# Reshaping a minibinder for an AraC effector-binding domain

The target is an AraC effector-binding domain-containing protein from Chryseobacterium.

Target sequence: MNLKIKVTELQEMNLAAVMSLGIANVEPSYSILIDWAKTKRLFPKENVKMLSVYHDSFKVTPPDKVRIHACMLLDEPLKKQEGEVFPETIEAGKFIIGSGEVTLHDFEQCWVSLFLWMKENNYAVRKVFPFEIYHTNFKEHPEGKMLVDFCIPIH

Starting minibinder: MPVSDEEFERALREVLRELREEYGLSDEELRRVARAIRRFRRYIPGISAEEFREILRDLPGPIAEGVREYGYDEGDLVRMLLLYYVRRALRRF

Co-folded model of the target and the binder:
């Protein structure tokens, strides 16, 4: 598993979000988000981007208290909360982005590698949450790989 | 149905045997993995026997790699297991 790492500017990202309190609630939160997206005719669609936004770190927060937002990238901002789905914005700015084709068990090592790279290159993390972007337009792969961008907001 | 204590302990013993016999982990490394898997279970008390078996079937290779190639400690292993569990939701896309 090898990430292609770059530093780049990203524009503001407008998301539909469902908050998961604790890891057991992540799958239900994606189900809520997907059902909502179907009622809006946003899912399924070609090139839909799904995200996980980490509002807490597993290093310091117990897994039953970690907040992870299940998100979908929107072309037009959601104006108000609709049931459990609320608008979330990732501010424009500079990011370290590690991109790779990964399997479900690669995620920890990907994050470890990306934060080590950040430290080795003397970047400082912003007080904006790290996130993963899942690209849904990839062909199915026998090992269950998917293209993921691992994103660290930096100064 | 949540995995029973008996099902959990049996599955744990089987994965530890595989890690020892097929991947050559030391007794200390196996104890580290066992502690991590027990901690992982405590964070997901509703995990089913089927889910647990699937995770333990998929992860011996990755666990051995993490320990041998990257020096994973117990916390690293717990995070690996937690992230794997969380990411199973992505199979839906």
């Amino acid at each position: 598993m090898n990430l292609k790492i770059k530093v780049t500017e990203l524009q503001e990202m407008n998301l539909a979000a469902v908050m998961s309190l604790g890891i057991a609630n992540v799958e239900p939160s994606y189900s809520i988000l997907i059902d909502w997206a179907k009622t809006k005719r946003l899912f399924p669609k070609e090139n839909v981007k799904m995200l996980s936004v980490y509002h807490d770190s597993f290093k310091v927060t117990p897994p039953d208290k970690v907040r992870i937002h299940a998100c979908m990238l929107l072309d037009e901002p959601l104006k108000k909360q609709e049931g459990e789905v609320f608008p979330e914005t990732i501010e424009a700015g500079k990011f370290i982005i590690g991109s790779g084709e990964v399997t479900l068990h690669d995620f920890e090592q990907c994050w470890v590698s990306l934060f080590l790279w950040m430290k080795e290159n003397n970047y400082a993390v912003r007080k904006v949450f790290p996130f993963e972007i899942y690209h849904t337009n990839f062909k199915e792969h026998p090992e269950g790989k998917m293209l993921v961008d691992f994103c660290i907001p930096i100064h | 149905m949540p995995v029973s204590d008996e099902e959990f302990e049996r599955a744990l013993r089987e994965v530890l045997r595989e890690l020892r016999e097929e991947y050559g982990l030391s007794d200390e490394e196996l104890r580290r993995v066992a502690r991590a898997i027990r901690r992982f279970r405590r964070y997901i008390p509703g995990i089913s026997a089927e889910e647990f078996r699937e995770i333990l079937r998929d992860l011996p290779g990755p666990i051995a790699e993490g320990v041998r190639e990257y020096g994973y400690d117990e916390g690293d292993l717990v995070r690996m297991l937690l992230l794997y569990y969380v990411r199973r939701a992505l199979r839906r896309f």

Every structure and binding effect here is a model's best guess, computed rather than measured.

## Helix 4 and its flanking loops

The first mutant pairs M80F with R92S, and its interface is predicted to bind about as well as the starting design's. In the binder's helix 4, Phe80 keeps methionine's contact with target Glu108 and adds His105, while Ser92 gives up a salt bridge to target Glu27. The changes may cancel, or neither may matter much. The start remains the incumbent, our best design so far.

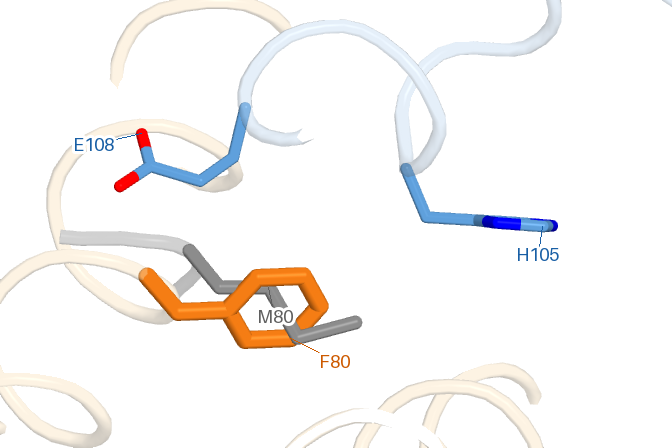
M80F beside target His105 and Glu108, with the old side chain in gray, the new one in orange and target residues in blue. These views use one predicted model apiece and draw its polar contacts as dashes; only those that persist from model to model count as bonds in the text.

With Y72T, predicted affinity falls behind the incumbent's. The binder's Tyr72, in the loop before helix 4, rests on target Glu108 and hydrogen-bonds to Gln109. Threonine holds neither contact, probably because it is too short, and binder Tyr70 also slips off Gln109.

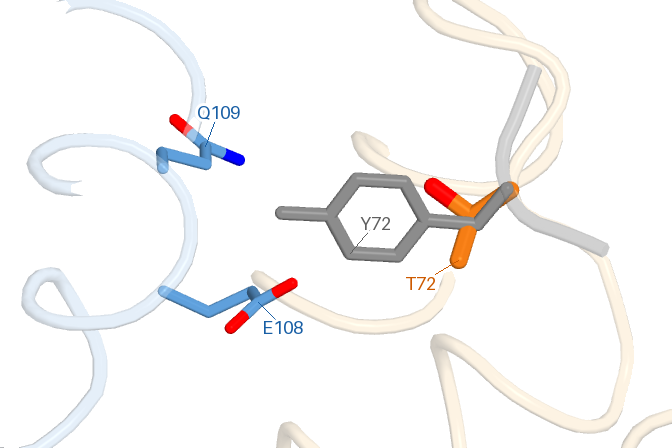
Y72T near target Glu108 and Gln109.

F93E is predicted to be highly unfavorable for binding. The binder's terminal Phe93 nestles against target Tyr30, Ile34, Met50 and Tyr134, and with glutamate there the model cannot place the binder reliably. Pressing a charge into such greasy surroundings is the likely cost.

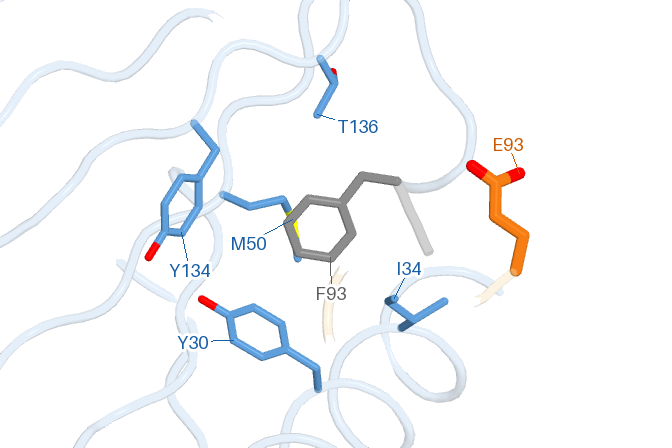
F93E laid onto the earlier design's pose, near target Tyr30, Ile34, Met50 and Tyr134.

Modeled next is L90Y, which appears to leave binding about the same. Leu90, in the binder's helix 4, touches target Tyr134 and Met146. Tyrosine keeps both, reaches Tyr30 and hydrogen-bonds to Ser52. There seems to be room for a ring, but the added contacts do not displace the incumbent.

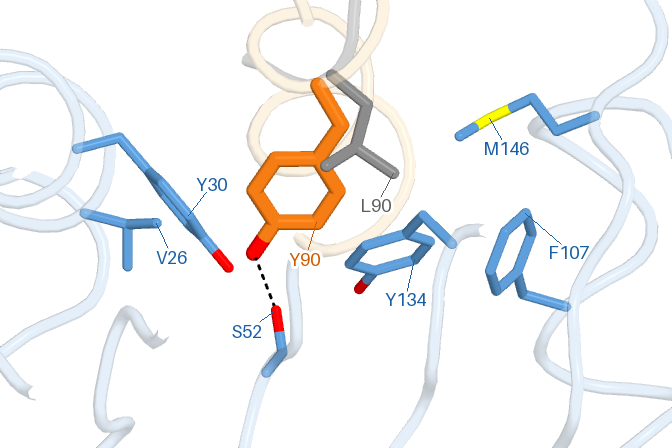
L90Y among target Tyr30, Ser52, Tyr134 and Met146.

For the R79F and R92Q mutant, the interface is predicted to bind much as before. Both swaps remove helix 4 salt bridges, to target Glu108 and Glu27 respectively. Phe79 still lies against target Phe58 and Glu108, while Gln92 hydrogen-bonds to Ser31 and the backbone of Glu27. These neutral contacts may compensate for the lost charge pairs.

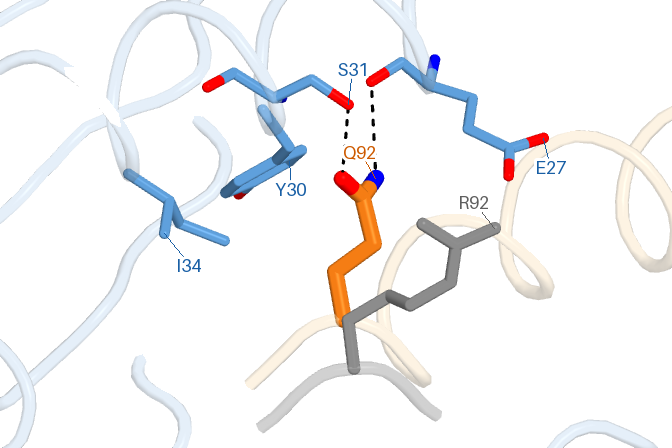
R92Q beside target Glu27, Tyr30 and Ser31.

## Helices 3 and 4 around target Leu104 and His105

The predicted affinity of L59K with R88Q comes out far behind the incumbent's. Originally, Leu59 in binder helix 3 leans on target His105, and Arg88 in helix 4 only grazes Leu104. The mutant has no dependable docked position. A charge replacing a hydrophobic contact is a plausible cause, but the swaps cannot be separated.

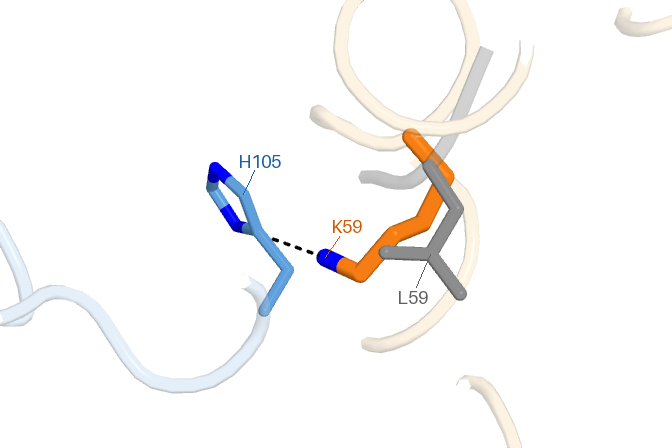
L59K near target His105.

Together, R91E and R92K are predicted to be unfavorable for binding. Near the end of binder helix 4, position 91 still touches target Leu104 and position 92 keeps its salt bridge to Glu27, although Phe93 loses target Tyr134. Reversing the charge at 91 is the more drastic change, but this pair alone cannot assign blame.

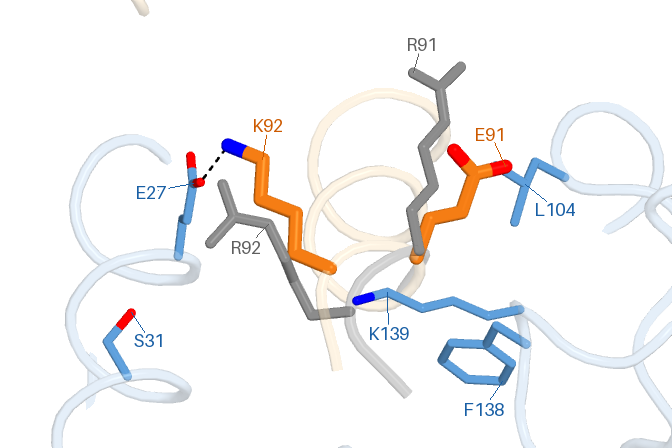
R91E and R92K with target Glu27, Ser31, Leu104 and Phe138.

## Along the binding face of helix 4

In the model, L82A appears to enhance binding greatly, and it becomes the incumbent. Alanine touches the same target residues as leucine did: Ile23, Phe58 and Pro63. Around it, binder Tyr43 gains target Asp64, Tyr85 gains Ile23 and Val86 gains Ile68, although binder Arg79 loses its salt bridge to Glu108. Leucine was probably propping the helix away from the surface, and a methyl group lets it settle.

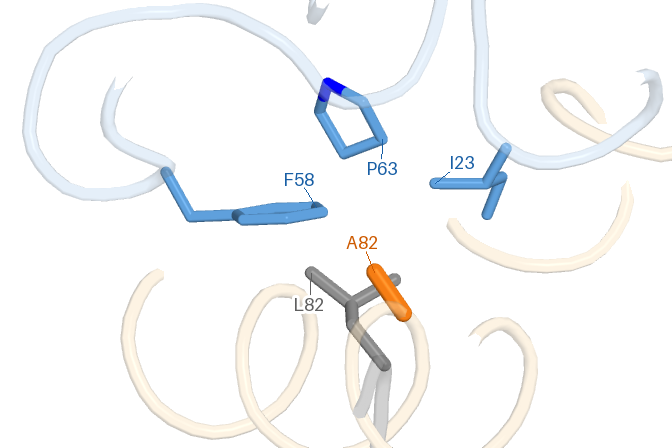
L82A against target Ile23, Phe58 and Pro63.

Add R57E and R92K, and the interface is predicted to bind better, so both swaps carry forward. Position 57, in binder helix 3, makes no lasting target contact either way, but neighboring Asp58 gains a hydrogen bond to target His105. Lys92 retains arginine's packing on target Glu27 and hydrogen bond to Ser31, without the salt bridge. The benefit may be indirect, and neither swap can claim it alone.

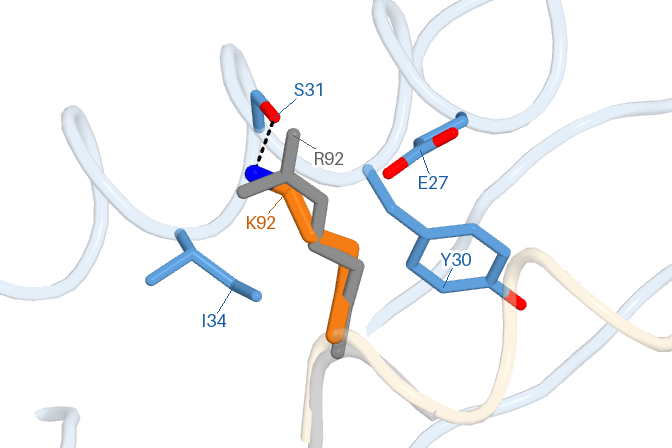
R92K beside target Glu27, Tyr30 and Ser31.

The predicted affinity of L83M comes out roughly even, and the incumbent stays. Methionine, similarly sized and hydrophobic, covers target Phe58 and Glu108 as leucine does. Binder Tyr70 and Tyr72 gain contacts with target Gln109, while the Asp58 hydrogen bond and a salt bridge from binder Arg87 to Glu108 disappear.

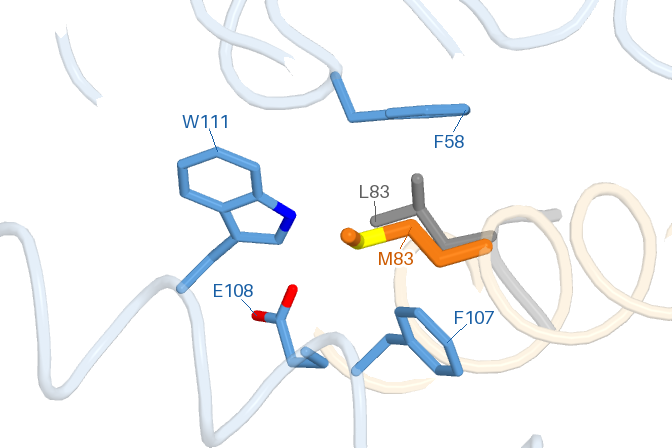
L83M near target Phe58 and Glu108.

R91D is predicted to be unfavorable for binding. In the incumbent, the binder's Arg91 lies against target Phe138, whereas the short aspartate just brushes Leu104. Both mutants with an acid here have fallen behind, suggesting that this position prefers arginine's length, its positive charge or both.

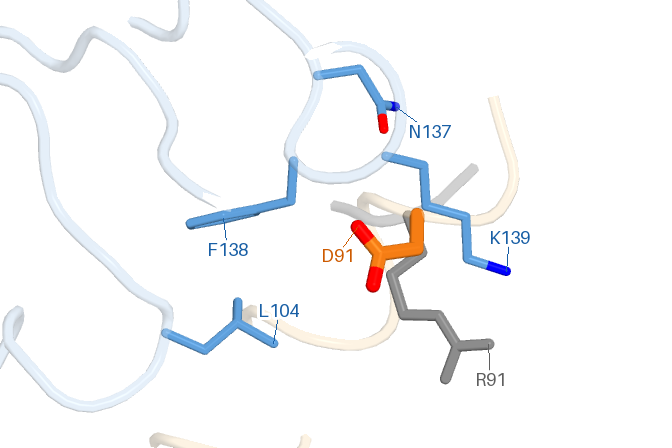
R91D near target Leu104 and Phe138.

## The tyrosines beside target Ile23

Y43F, modeled on the incumbent, appears to impair binding. In binder helix 2, either ring touches target Ile23, Pro63 and Asp64. The missing hydroxyl may have suited the polar surroundings of Asp64, but no hydrogen bond is seen there, and the contacts do not explain the drop.

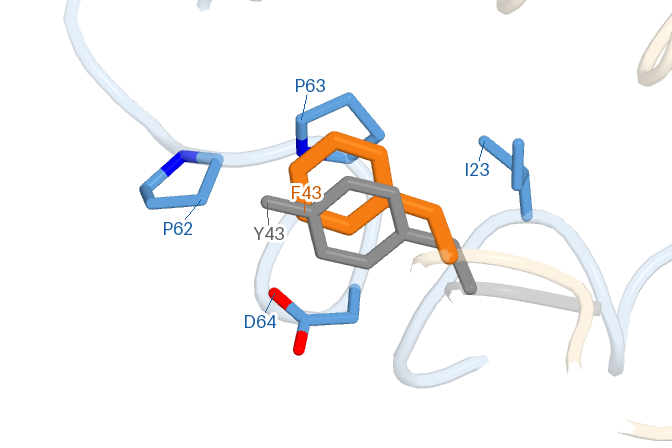
Y43F beside target Ile23, Pro62, Pro63 and Asp64.

For the Y85L mutant, the interface is predicted to bind far worse. Leucine at this helix 4 position still reaches target Ile23, but binder Val86 loses Ile68. Tyrosine's broad ring may help seat the helix, though the contact changes look small for so large a loss.

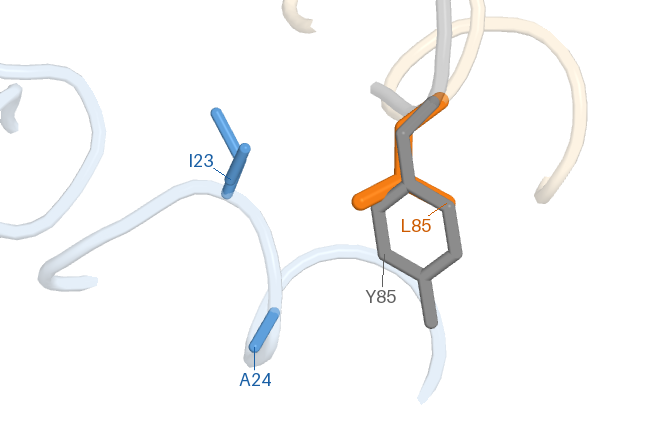
Y85L near target Ile23 and Ala24.

## Helix 4 against the target's aromatic residues

With L83Q and L90V, predicted affinity comes out ahead, making this the incumbent. The binder's Gln83 keeps target Phe58 but releases Glu108, and Val90 keeps Tyr134 while trading Phe107 and Met146 for Tyr30. Elsewhere, binder Tyr43 gains target Pro62 and Tyr70 gains Val112, while Arg87 loses a hydrogen bond to Tyr54. The helix may sit more comfortably with this combination, but neither swap is tested alone.

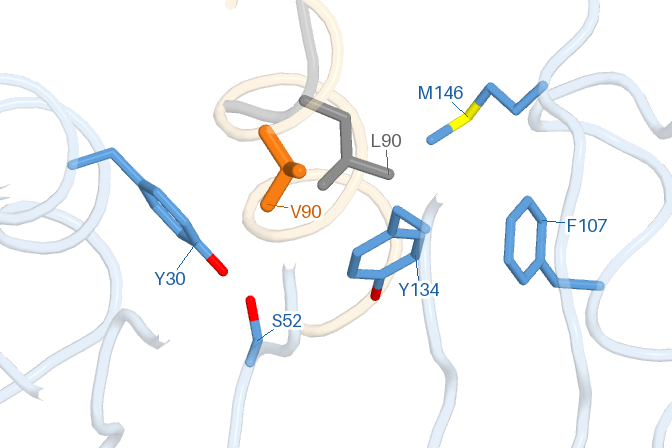
L90V among target Tyr30, Phe107, Tyr134 and Met146.

V78R is predicted to be unfavorable for binding. Both side chains, early in binder helix 4, touch target Pro63, but arginine brings bulk and charge without finding a salt bridge. Binder Tyr70 and Tyr72 lose target Val112 and Glu108 respectively, hinting at a shifted fit.

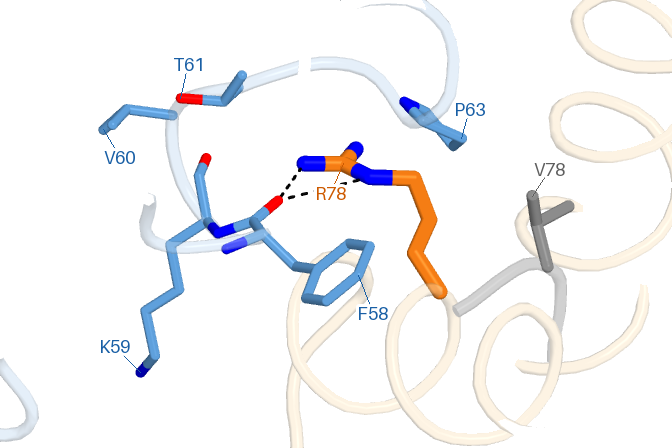
V78R near target Phe58, Lys59 and Pro63.

Modeling E65D with V86F suggests severely impaired binding. In binder helix 3, Asp65 loses glutamate's glancing contact with target Gln109. Phe86 keeps valine's partners, target Ile23 and Val26, and adds Tyr54, Phe58 and Ile68, yet binder Tyr43 loses Ile23 and Pro62. The ring may wedge the surfaces apart, although E65D could also contribute.

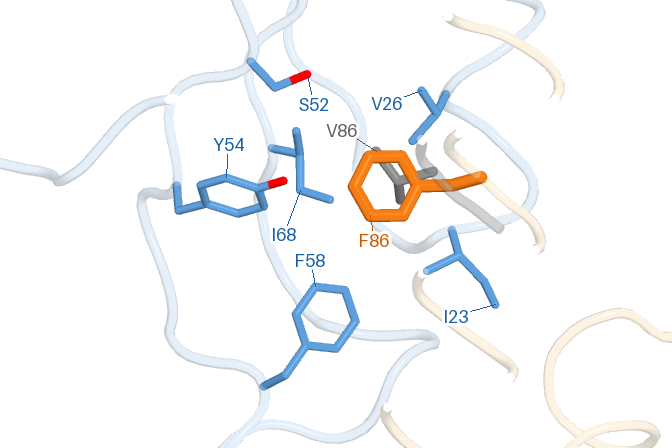
V86F among target Ile23, Val26, Tyr54, Phe58 and Ile68.

## What this target wants

The best design carries R57E, L82A, L83Q, L90V and R92K. Its interface is modeled with confidence, and it is predicted to bind far better than the start.

Final minibinder: MPVSDEEFERALREVLRELREEYGLSDEELRRVARAIRRFRRYIPGISAEEFREILEDLPGPIAEGVREYGYDEGDLVRMLAQYYVRRAVRKF

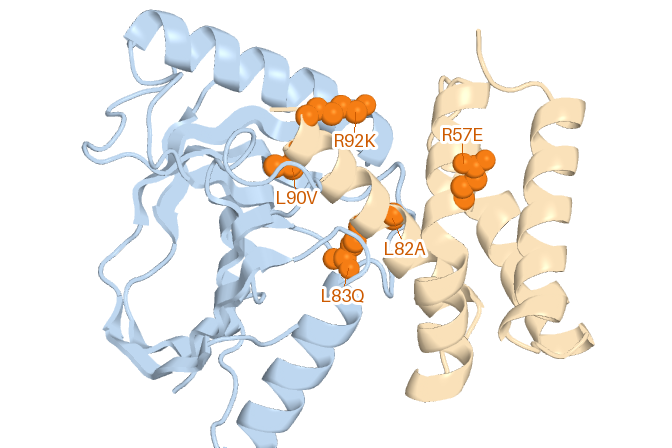
The final complex, with the target in pale blue, the binder in pale orange and side chains that differ from the start as orange spheres.

The predictions favor a closely seated helix 4, with a small side chain at binder position 82 against target Ile23, Phe58 and Pro63. They also favor compact valines at 78 and probably 86. Gln83 and Val90 do well as a pair, although both positions tolerate other residues.

Around that core, the model prefers binder Tyr43 and Tyr85 on target Ile23, Tyr72 on Glu108, and Phe93 against Tyr30 and Ile34. Binder position 91 does best with arginine, while 92 appears more forgiving. Binder Arg87 pairs with target Glu132 in both the starting and final models, though it is never swapped.

The predictions argue against acids at binder positions 91 and 93, against trimming those tyrosines and, less certainly, against lysine at 59 or a ring at 86. Added contacts alone are a poor guide here, since the largest predicted gain comes from making a side chain smaller.